User: How does this starting nanobody sit on its target, 4-oxalocrotonate tautomerase from Marinomonas mediterranea?

Target: MPLVRIYVDQTRSDAETASLSNTLQECLVSDFNVPRDDQFHIIHKLDRTQRTINTSYAMPKGKQRSNDWILIEITGGKPRLKEMKARFYKVAATKISVALNIDPADIMFVLSHNHIEDWSFSHGDIATLPKEA

Nanobody: QVQLQESGGGLVQPGGSLRLSCAASGFTSSLLNARWYRQAPGEEREFVAFINYDSDFINYADSVKGRFTISRDNGKNTLYLQMNSLKPEDTAVYFCVAIGPPSPTSWGQGTQVTVSS

The two are predicted to dock like this:
């Protein structure tokens, strides 16, 4: 069910953004029980005029964001447990950092959710569960 | 305006070792994260190694893993690449890269490494 928006620096190649998208999907499959074919990712490549980021806000002591900063927005169709989210953030940040050769300090997540009835995948039909149960 | 200067390249036999250095000058408080890239003639630039400021996150290209070691000395504003067990395939110009903010991402001029018998 997740709709994902991924915001990266404009210097990222298409191969790098494909690797990021696929790495993130593997984490969604393994940690959020998302079906493998439920992959809807939108890539935004931003130049420096399209973003303003603070380098130190809400960072561990001595850590800073760099020009490698990545934002991952995820809209899900149902709430998830805090512990599942915590594991997902940690695992995804680690795997994406390896895949893109960036500091995990540069990876930011925002997760929100609505309800299955708030989705229409096609034909104007309201979405239904058995795939999300 | 970080300025980067690579050194330590040269000619070496297969199986040999070299240590590259990258000295940062200018506004060095922005030398947060760093990378080494390399480029062989007629080829695209290839990622080699990444190190963050604290040296607590490091990653390598599969082709150099186990043979190359990236490190840094923040007191000297210097990045290093120790290259062991060199192969002819490692022949390339090696570039260091410093990642901002507050400074824009900066590239060094490159240093030539040639591995030949």
């Amino acid at each position: 069910m997740p709709l994902v928006r991924i915001y990266v620096d404009q210097t990222r190649s298409d191969a790098e953004t494909a690797s990021l998208s696929n790495t993130l999907q593997e984490c969604l499959v393994s940690d959020f029980n998302v079906p493998r074919d439920d992959q809807f990712h939108i890539i935004h490549k931003l130049d420096r005029t399209q973003r303003t980021i603070n380098t130190s806000y809400a960072m561990p002591k001595g850590k800073q964001r760099s020009n490698d900063w990545i934002l991952i927005e995820i809209t899900g169709g149902k709430p998830r447990l805090k512990e599942m989210k915590a594991r997902f953030y940690k695992v995804a940040a680690t795997k994406i950092s390896v895949a893109l050769n960036i500091d995990p300090a540069d990876i930011m997540f925002v997760l929100s959710h609505n309800h299955i009835e708030d989705w229409s995948f096609s034909h104007g039909d309201i979405a239904t569960l058995p795939k999300e149960a | 305006q970080v300025q980067l200067q690579e050194s330590g390249g040269g000619l070496v036999q297969p199986g040999g070792s070299l240590r590259l250095s990258c000295a940062a000058s200018g506004f060095t408080s922005s030398l947060l994260n760093a990378r080494w890239y390399r480029q062989a003639p007629g080829e695209e630039r290839e990622f080699v190694a990444f190190i963050n400021y604290d040296s607590d996150f490091i990653n390598y290209a599969d082709s150099v893993k186990g043979r190359f070691t990236i490190s840094r000395d923040n007191g000297k504003n210097t990045l290093y690449l120790q290259m062991n067990s060199l192969k002819p395939e490692d022949t390339a110009v090696y570039f260091c890269v410093a990642i901002g903010p507050p400074s824009p991402t900066s590239w060094g001029q490159g240093t030539q490494v040639t591995v030949s018998s």

Model: Its CDR2 covers target residues S97 to P104 and reaches K63, while CDR3 follows the target loop from R65 to N67. CDR1 meets target Q64, D68 and N101. Numbering is sequential along each chain, not by an antibody scheme. All structures and outcomes here are computed, not measured.

User: Binder R35 forms a salt bridge with target D68 and hydrogen-bonds to the target's N101 backbone, near its like-charged R12. Does R35F retain, exceed or fall short of the starting design's binding?

Model: It is predicted to fall far short, with no reliable placement on the target. Phenylalanine can make neither polar link, which may be why. The start remains the baseline.

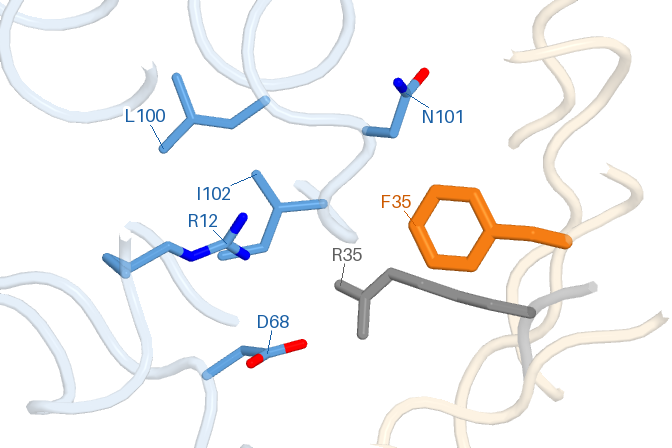
R35F, with the old side chain gray, the new one orange, and target R12, D68 and N101 blue. Only one of the repeated predictions is pictured each time, with dashes for its possible hydrogen bonds; some don't hold up in repeat predictions, and the text doesn't count them.

User: Binder D56 pairs with target K63. What is your call on R35Y+D56R, which also replaces the arginine facing target D68: keep, cut or indifferent?

Model: Cut; predicted binding worsens greatly, and the pose is uncertain. Removing both salt bridges is a plausible cause, though neither replacement is isolated.

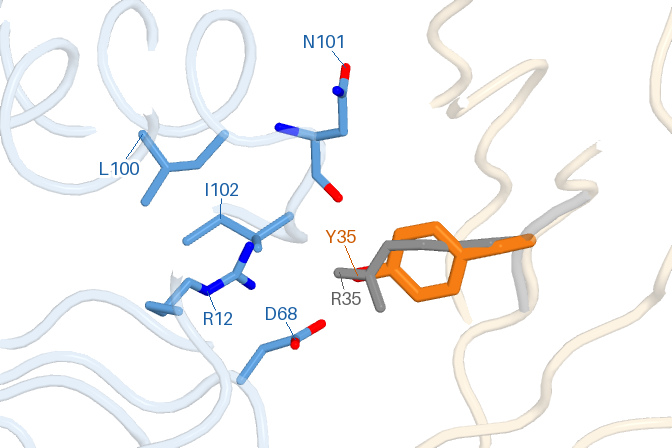
R35Y, laid onto the earlier design's pose, beside target R12, D68 and N101.

User: Binder F57 rests against target S97, I102 and P104. Should F57L go into affinity maturation?

Model: No; it is expected to undermine binding badly. Leucine meets target D103 instead, and binder P104 gains contact with target R48. The broad ring probably covers the original patch better.

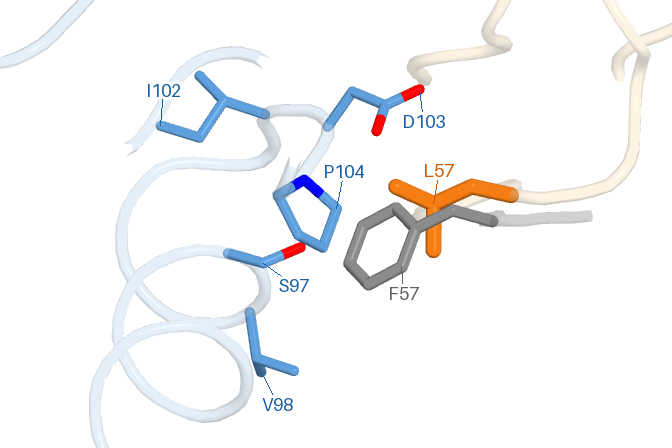
F57L among target S97, I102, D103 and P104.

User: Binder F50 lies on target N101, I102 and D103, and binder D54 pairs with target K63. How would F50S+D54L fare?

Model: Far worse than the baseline in the prediction, with no dependable pose. Losing the ring, the charge or both could be responsible.

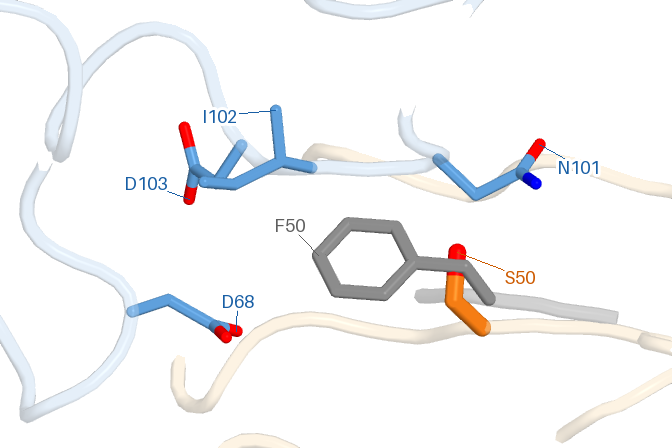
F50S beside target N101, I102 and D103.

User: Binder P101 sits against target T55, R65 and S66, while binder S103 grazes target N67. Is binding preserved, improved or reduced following P101T+S103G?

Model: Predicted binding improves, and this candidate becomes the baseline. T101 hydrogen-bonds to the target's R65 backbone and touches its S66, while the G103 backbone bonds to target N67. A more pliable loop may allow these bonds, but neither replacement can be credited alone.

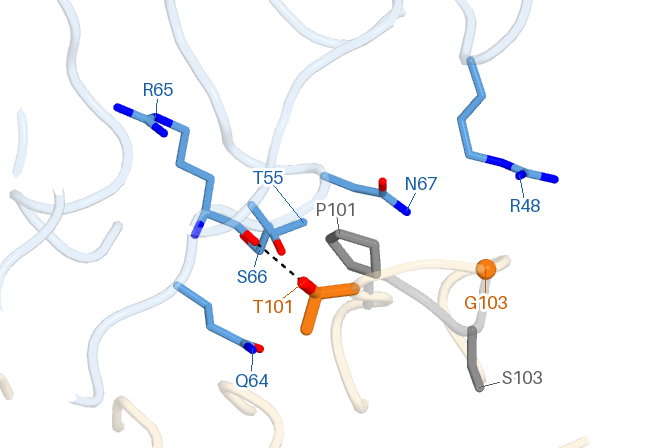
P101T+S103G along target R65, S66 and N67.

User: Binder T105 now only brushes target N67. Is T105D a poorer binder than the baseline?

Model: No, it is modelled as a better one and is carried forward. Aspartate forms a salt bridge with target R48 and a hydrogen bond with target N67, suggesting that a carboxylate suits this polar spot.

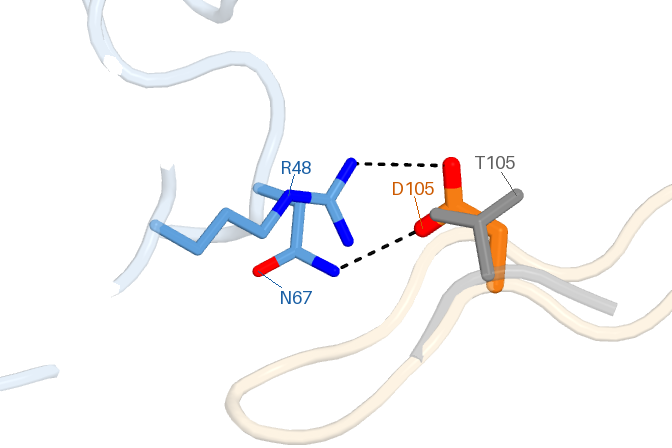
T105D with target R48 and N67.

User: Binder P104 skims target R48 and N67. Does P104L retain, exceed or fall short of baseline binding?

Model: It retains it, as computed, and is not adopted. Leucine grazes target N67. Binder T101 loses its contacts and D105 its salt bridge, while binder L32 gains contact with target Q64 and S66, and binder N33 bonds to that serine. These shifts may cancel out.

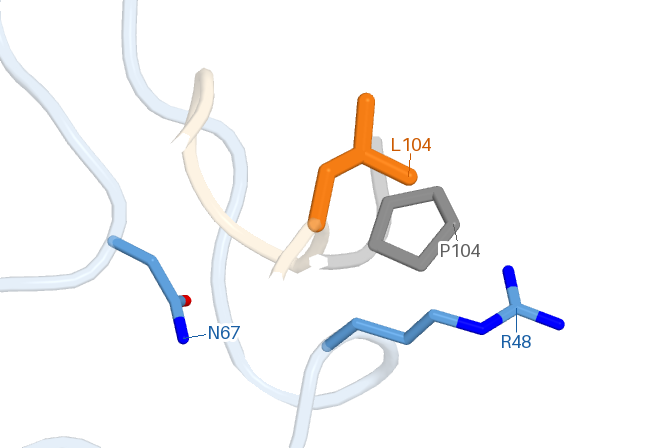
P104L near target R48 and N67.

User: Binder P102 lightly touches target T55 and N67. Keep, cut or indifferent on P102T?

Model: Keep; predicted binding improves, giving a new baseline. Threonine only brushes target T55, while binder T101 loses its bond to target R65 and binder D105 its salt bridge. The contacts don't explain the gain.

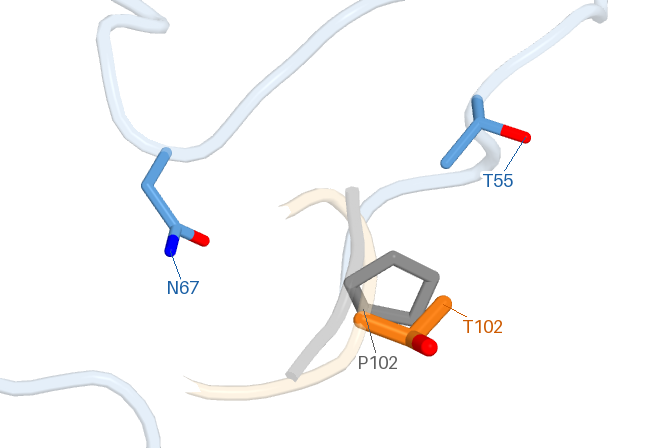
P102T near target T55 and N67.

User: Binder N33 has glancing contact with target S66, D103 and D106. Should N33G go into affinity maturation?

Model: No; modelled binding drops sharply. Glycine makes no lasting contact. So little contact is lost that the cause may lie elsewhere, perhaps in a looser CDR1.

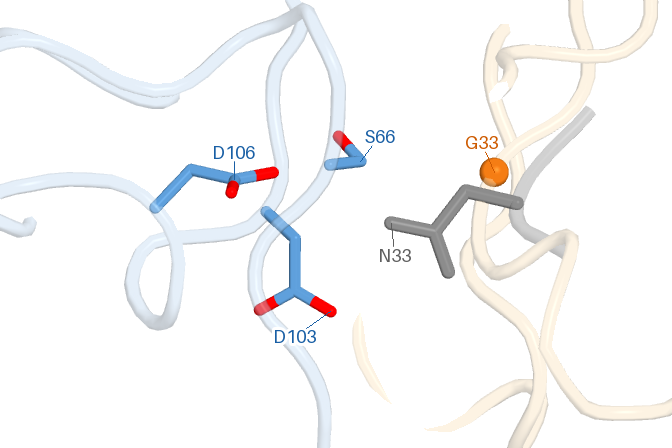
N33G with target S66, D103 and D106.

User: Binder A34 has no stable contact with the target. Were the binder to carry A34M, how would it fare?

Model: It is predicted to be on par with the baseline, which stands. Methionine doesn't engage the target either, probably explaining the tie.

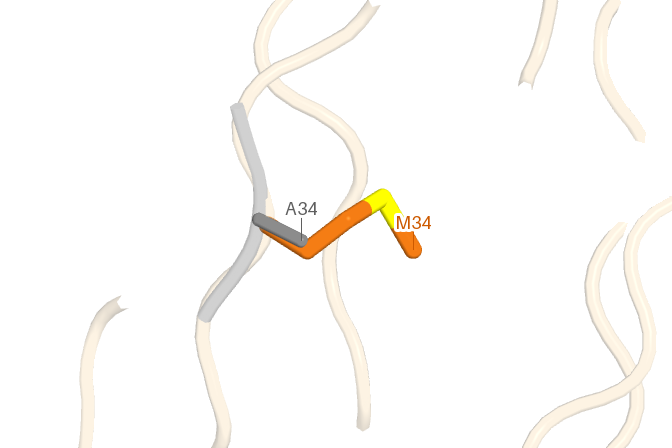
A34M, with no target residue close enough to draw.

User: In this baseline, binder L32 has no consistent target partner. Does L32N preserve, improve or reduce binding?

Model: Computed binding is preserved, and leucine stays. Asparagine also finds no partner, so its polarity seems to matter little.

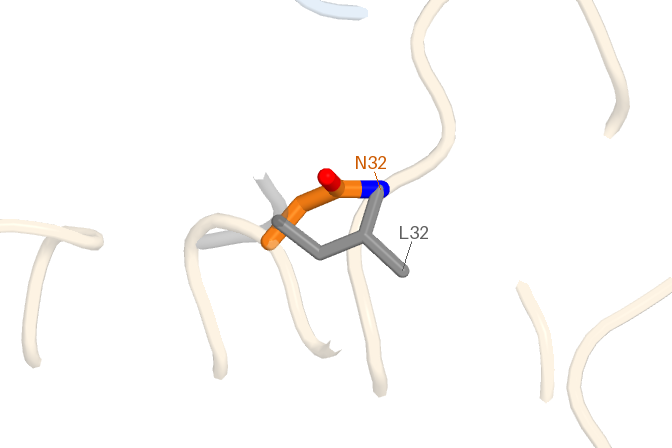
L32N, with no target residue in drawing range.

User: Is F50K, replacing the binder ring over target N101, I102 and D103, a poorer binder?

Model: Yes, far poorer by prediction, and no trustworthy pose emerges. Like serine earlier, lysine lacks the flat aromatic face that this stretch appears to favor.

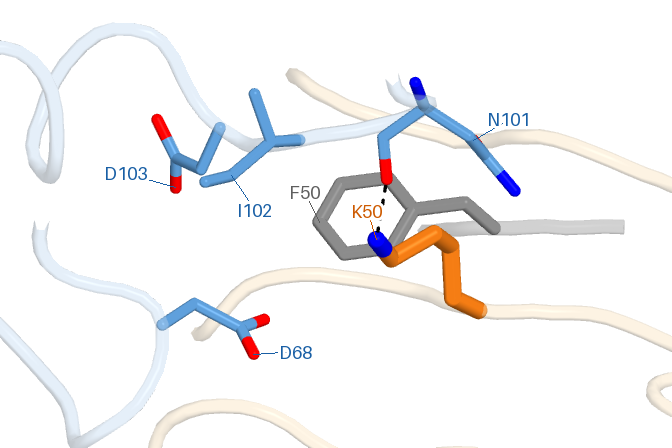
F50K beside target D68, N101, I102 and D103.

User: Binder R35 still links target D68 and N101, and the backbone of binder G103 bonds to target N67. Does R35Y+G103I retain, exceed or fall short of baseline binding?

Model: It is expected to fall far short. Yet tyrosine hydrogen-bonds to both of arginine's partners, I103 keeps the backbone bond, and binder L32 and N33 gain contacts around target Q64 and S66. The missing positive charge would fit the earlier results at 35, though isoleucine may contribute.

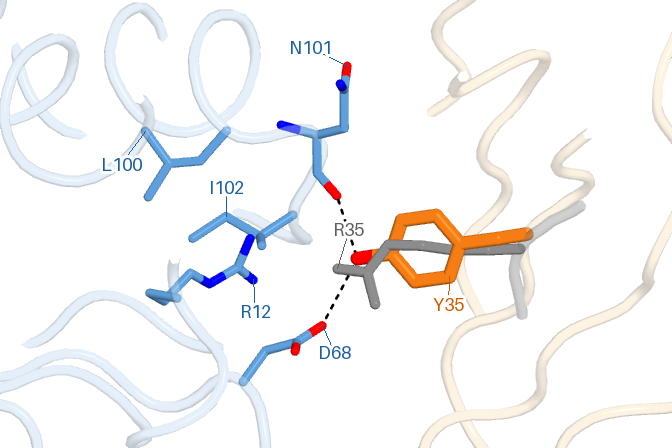
R35Y among target R12, D68 and N101.

User: Binder R35 lies near target R12 as well as D68. What is your call on R35E?

Model: Cut; predicted binding is much worse. Glutamate merely grazes target N101. Pairing with target D68 apparently matters more than relieving repulsion from target R12.

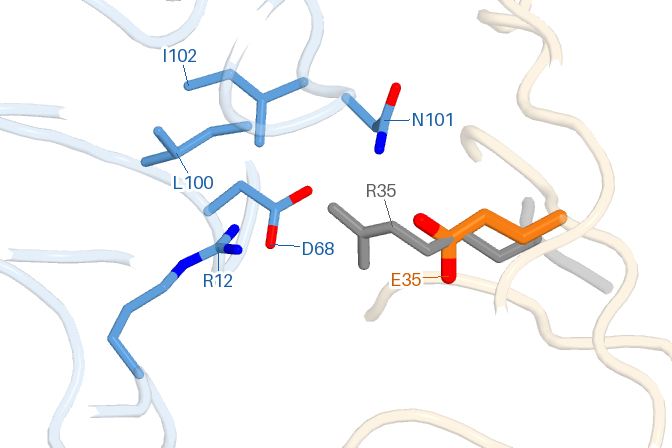
R35E among target R12, D68 and N101.

User: Binder L31 now leans on target Q64. Should L31S go into affinity maturation?

Model: Optional; modelled binding seems unaffected, so the baseline holds. Serine scarcely reaches Q64, suggesting that this packing adds little.

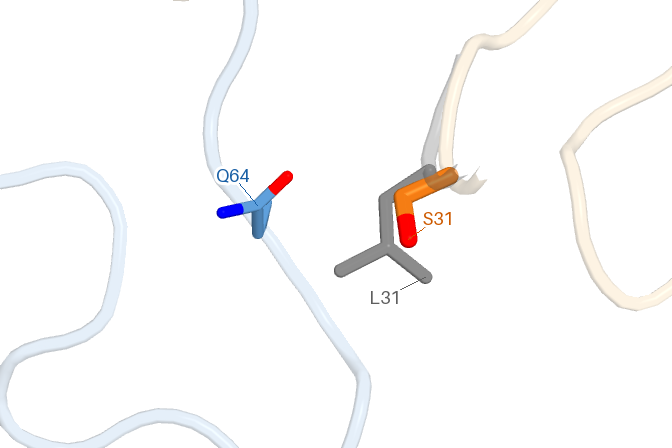
L31S beside target Q64.

User: With binder L31 against target Q64 and binder L32 unengaged, how would L31K+L32N fare?

Model: About level in the prediction, so neither replacement is adopted. Lysine brushes target G62 and Q64, and asparagine has no steady partner. Both positions seem peripheral.

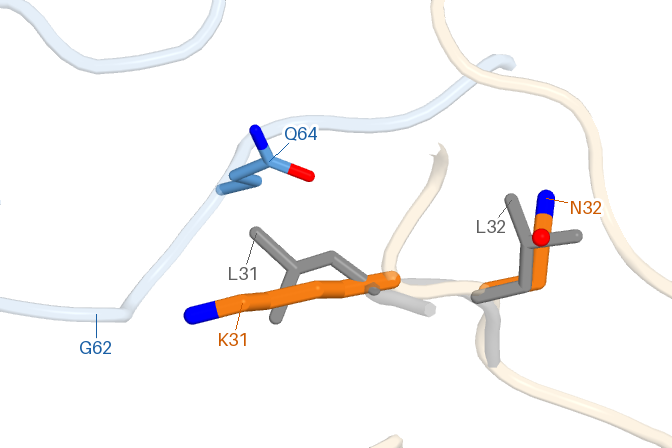
L31K+L32N near target G62 and Q64.

User: Is binding preserved, improved or reduced when L31Y replaces that same leucine on target Q64?

Model: Preserved, as computed, and the baseline is unchanged. Tyrosine makes no persistent contact, again implying that the Q64 packing is dispensable.

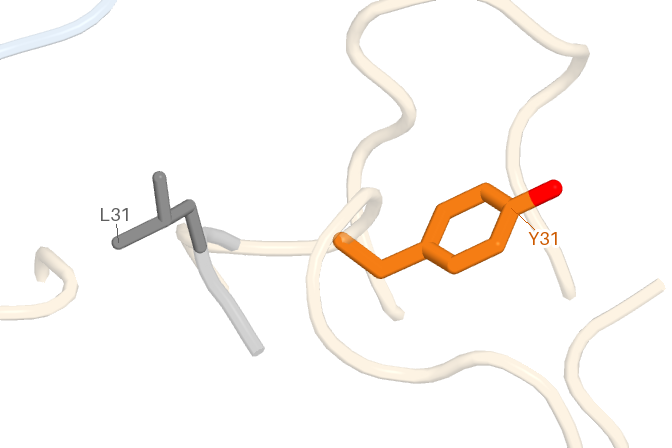
L31Y, with the old binder laid onto the new pose and no target residue close enough to draw.

User: Which design is best overall?

Model: The candidate carrying P101T+P102T+S103G+T105D, all in CDR3. It is predicted to bind far better than the start, with a confidently modelled interface.

Its sequence is: QVQLQESGGGLVQPGGSLRLSCAASGFTSSLLNARWYRQAPGEEREFVAFINYDSDFINYADSVKGRFTISRDNGKNTLYLQMNSLKPEDTAVYFCVAIGTTGPDSWGQGTQVTVSS

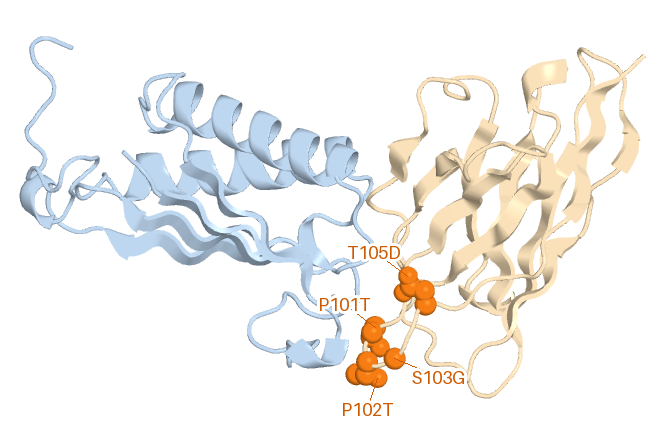
The whole final complex, with the target pale blue, the binder pale orange and side chains that differ from the start as orange spheres.

User: What does this target want from a binder?

Model: The predictions favor arginine at binder 35, facing target D68, and phenylalanines at binder 50 and 57, over the patch around target I102. Binder F47, N52 and N59 also contact that region but are untested. Binder D54 and D56 pair with target K63, though neither is replaced alone.

In CDR3, they favor threonine over proline at 102, threonine at 101 together with glycine at 103, and aspartate at 105, in a loop that hydrogen-bonds to target N67. Binder 31, 32 and 34 tolerate the replacements tried without benefit. The predictions argue against removing or reversing the charge at binder 35, giving up the rings at 50 or 57, and placing glycine at 33.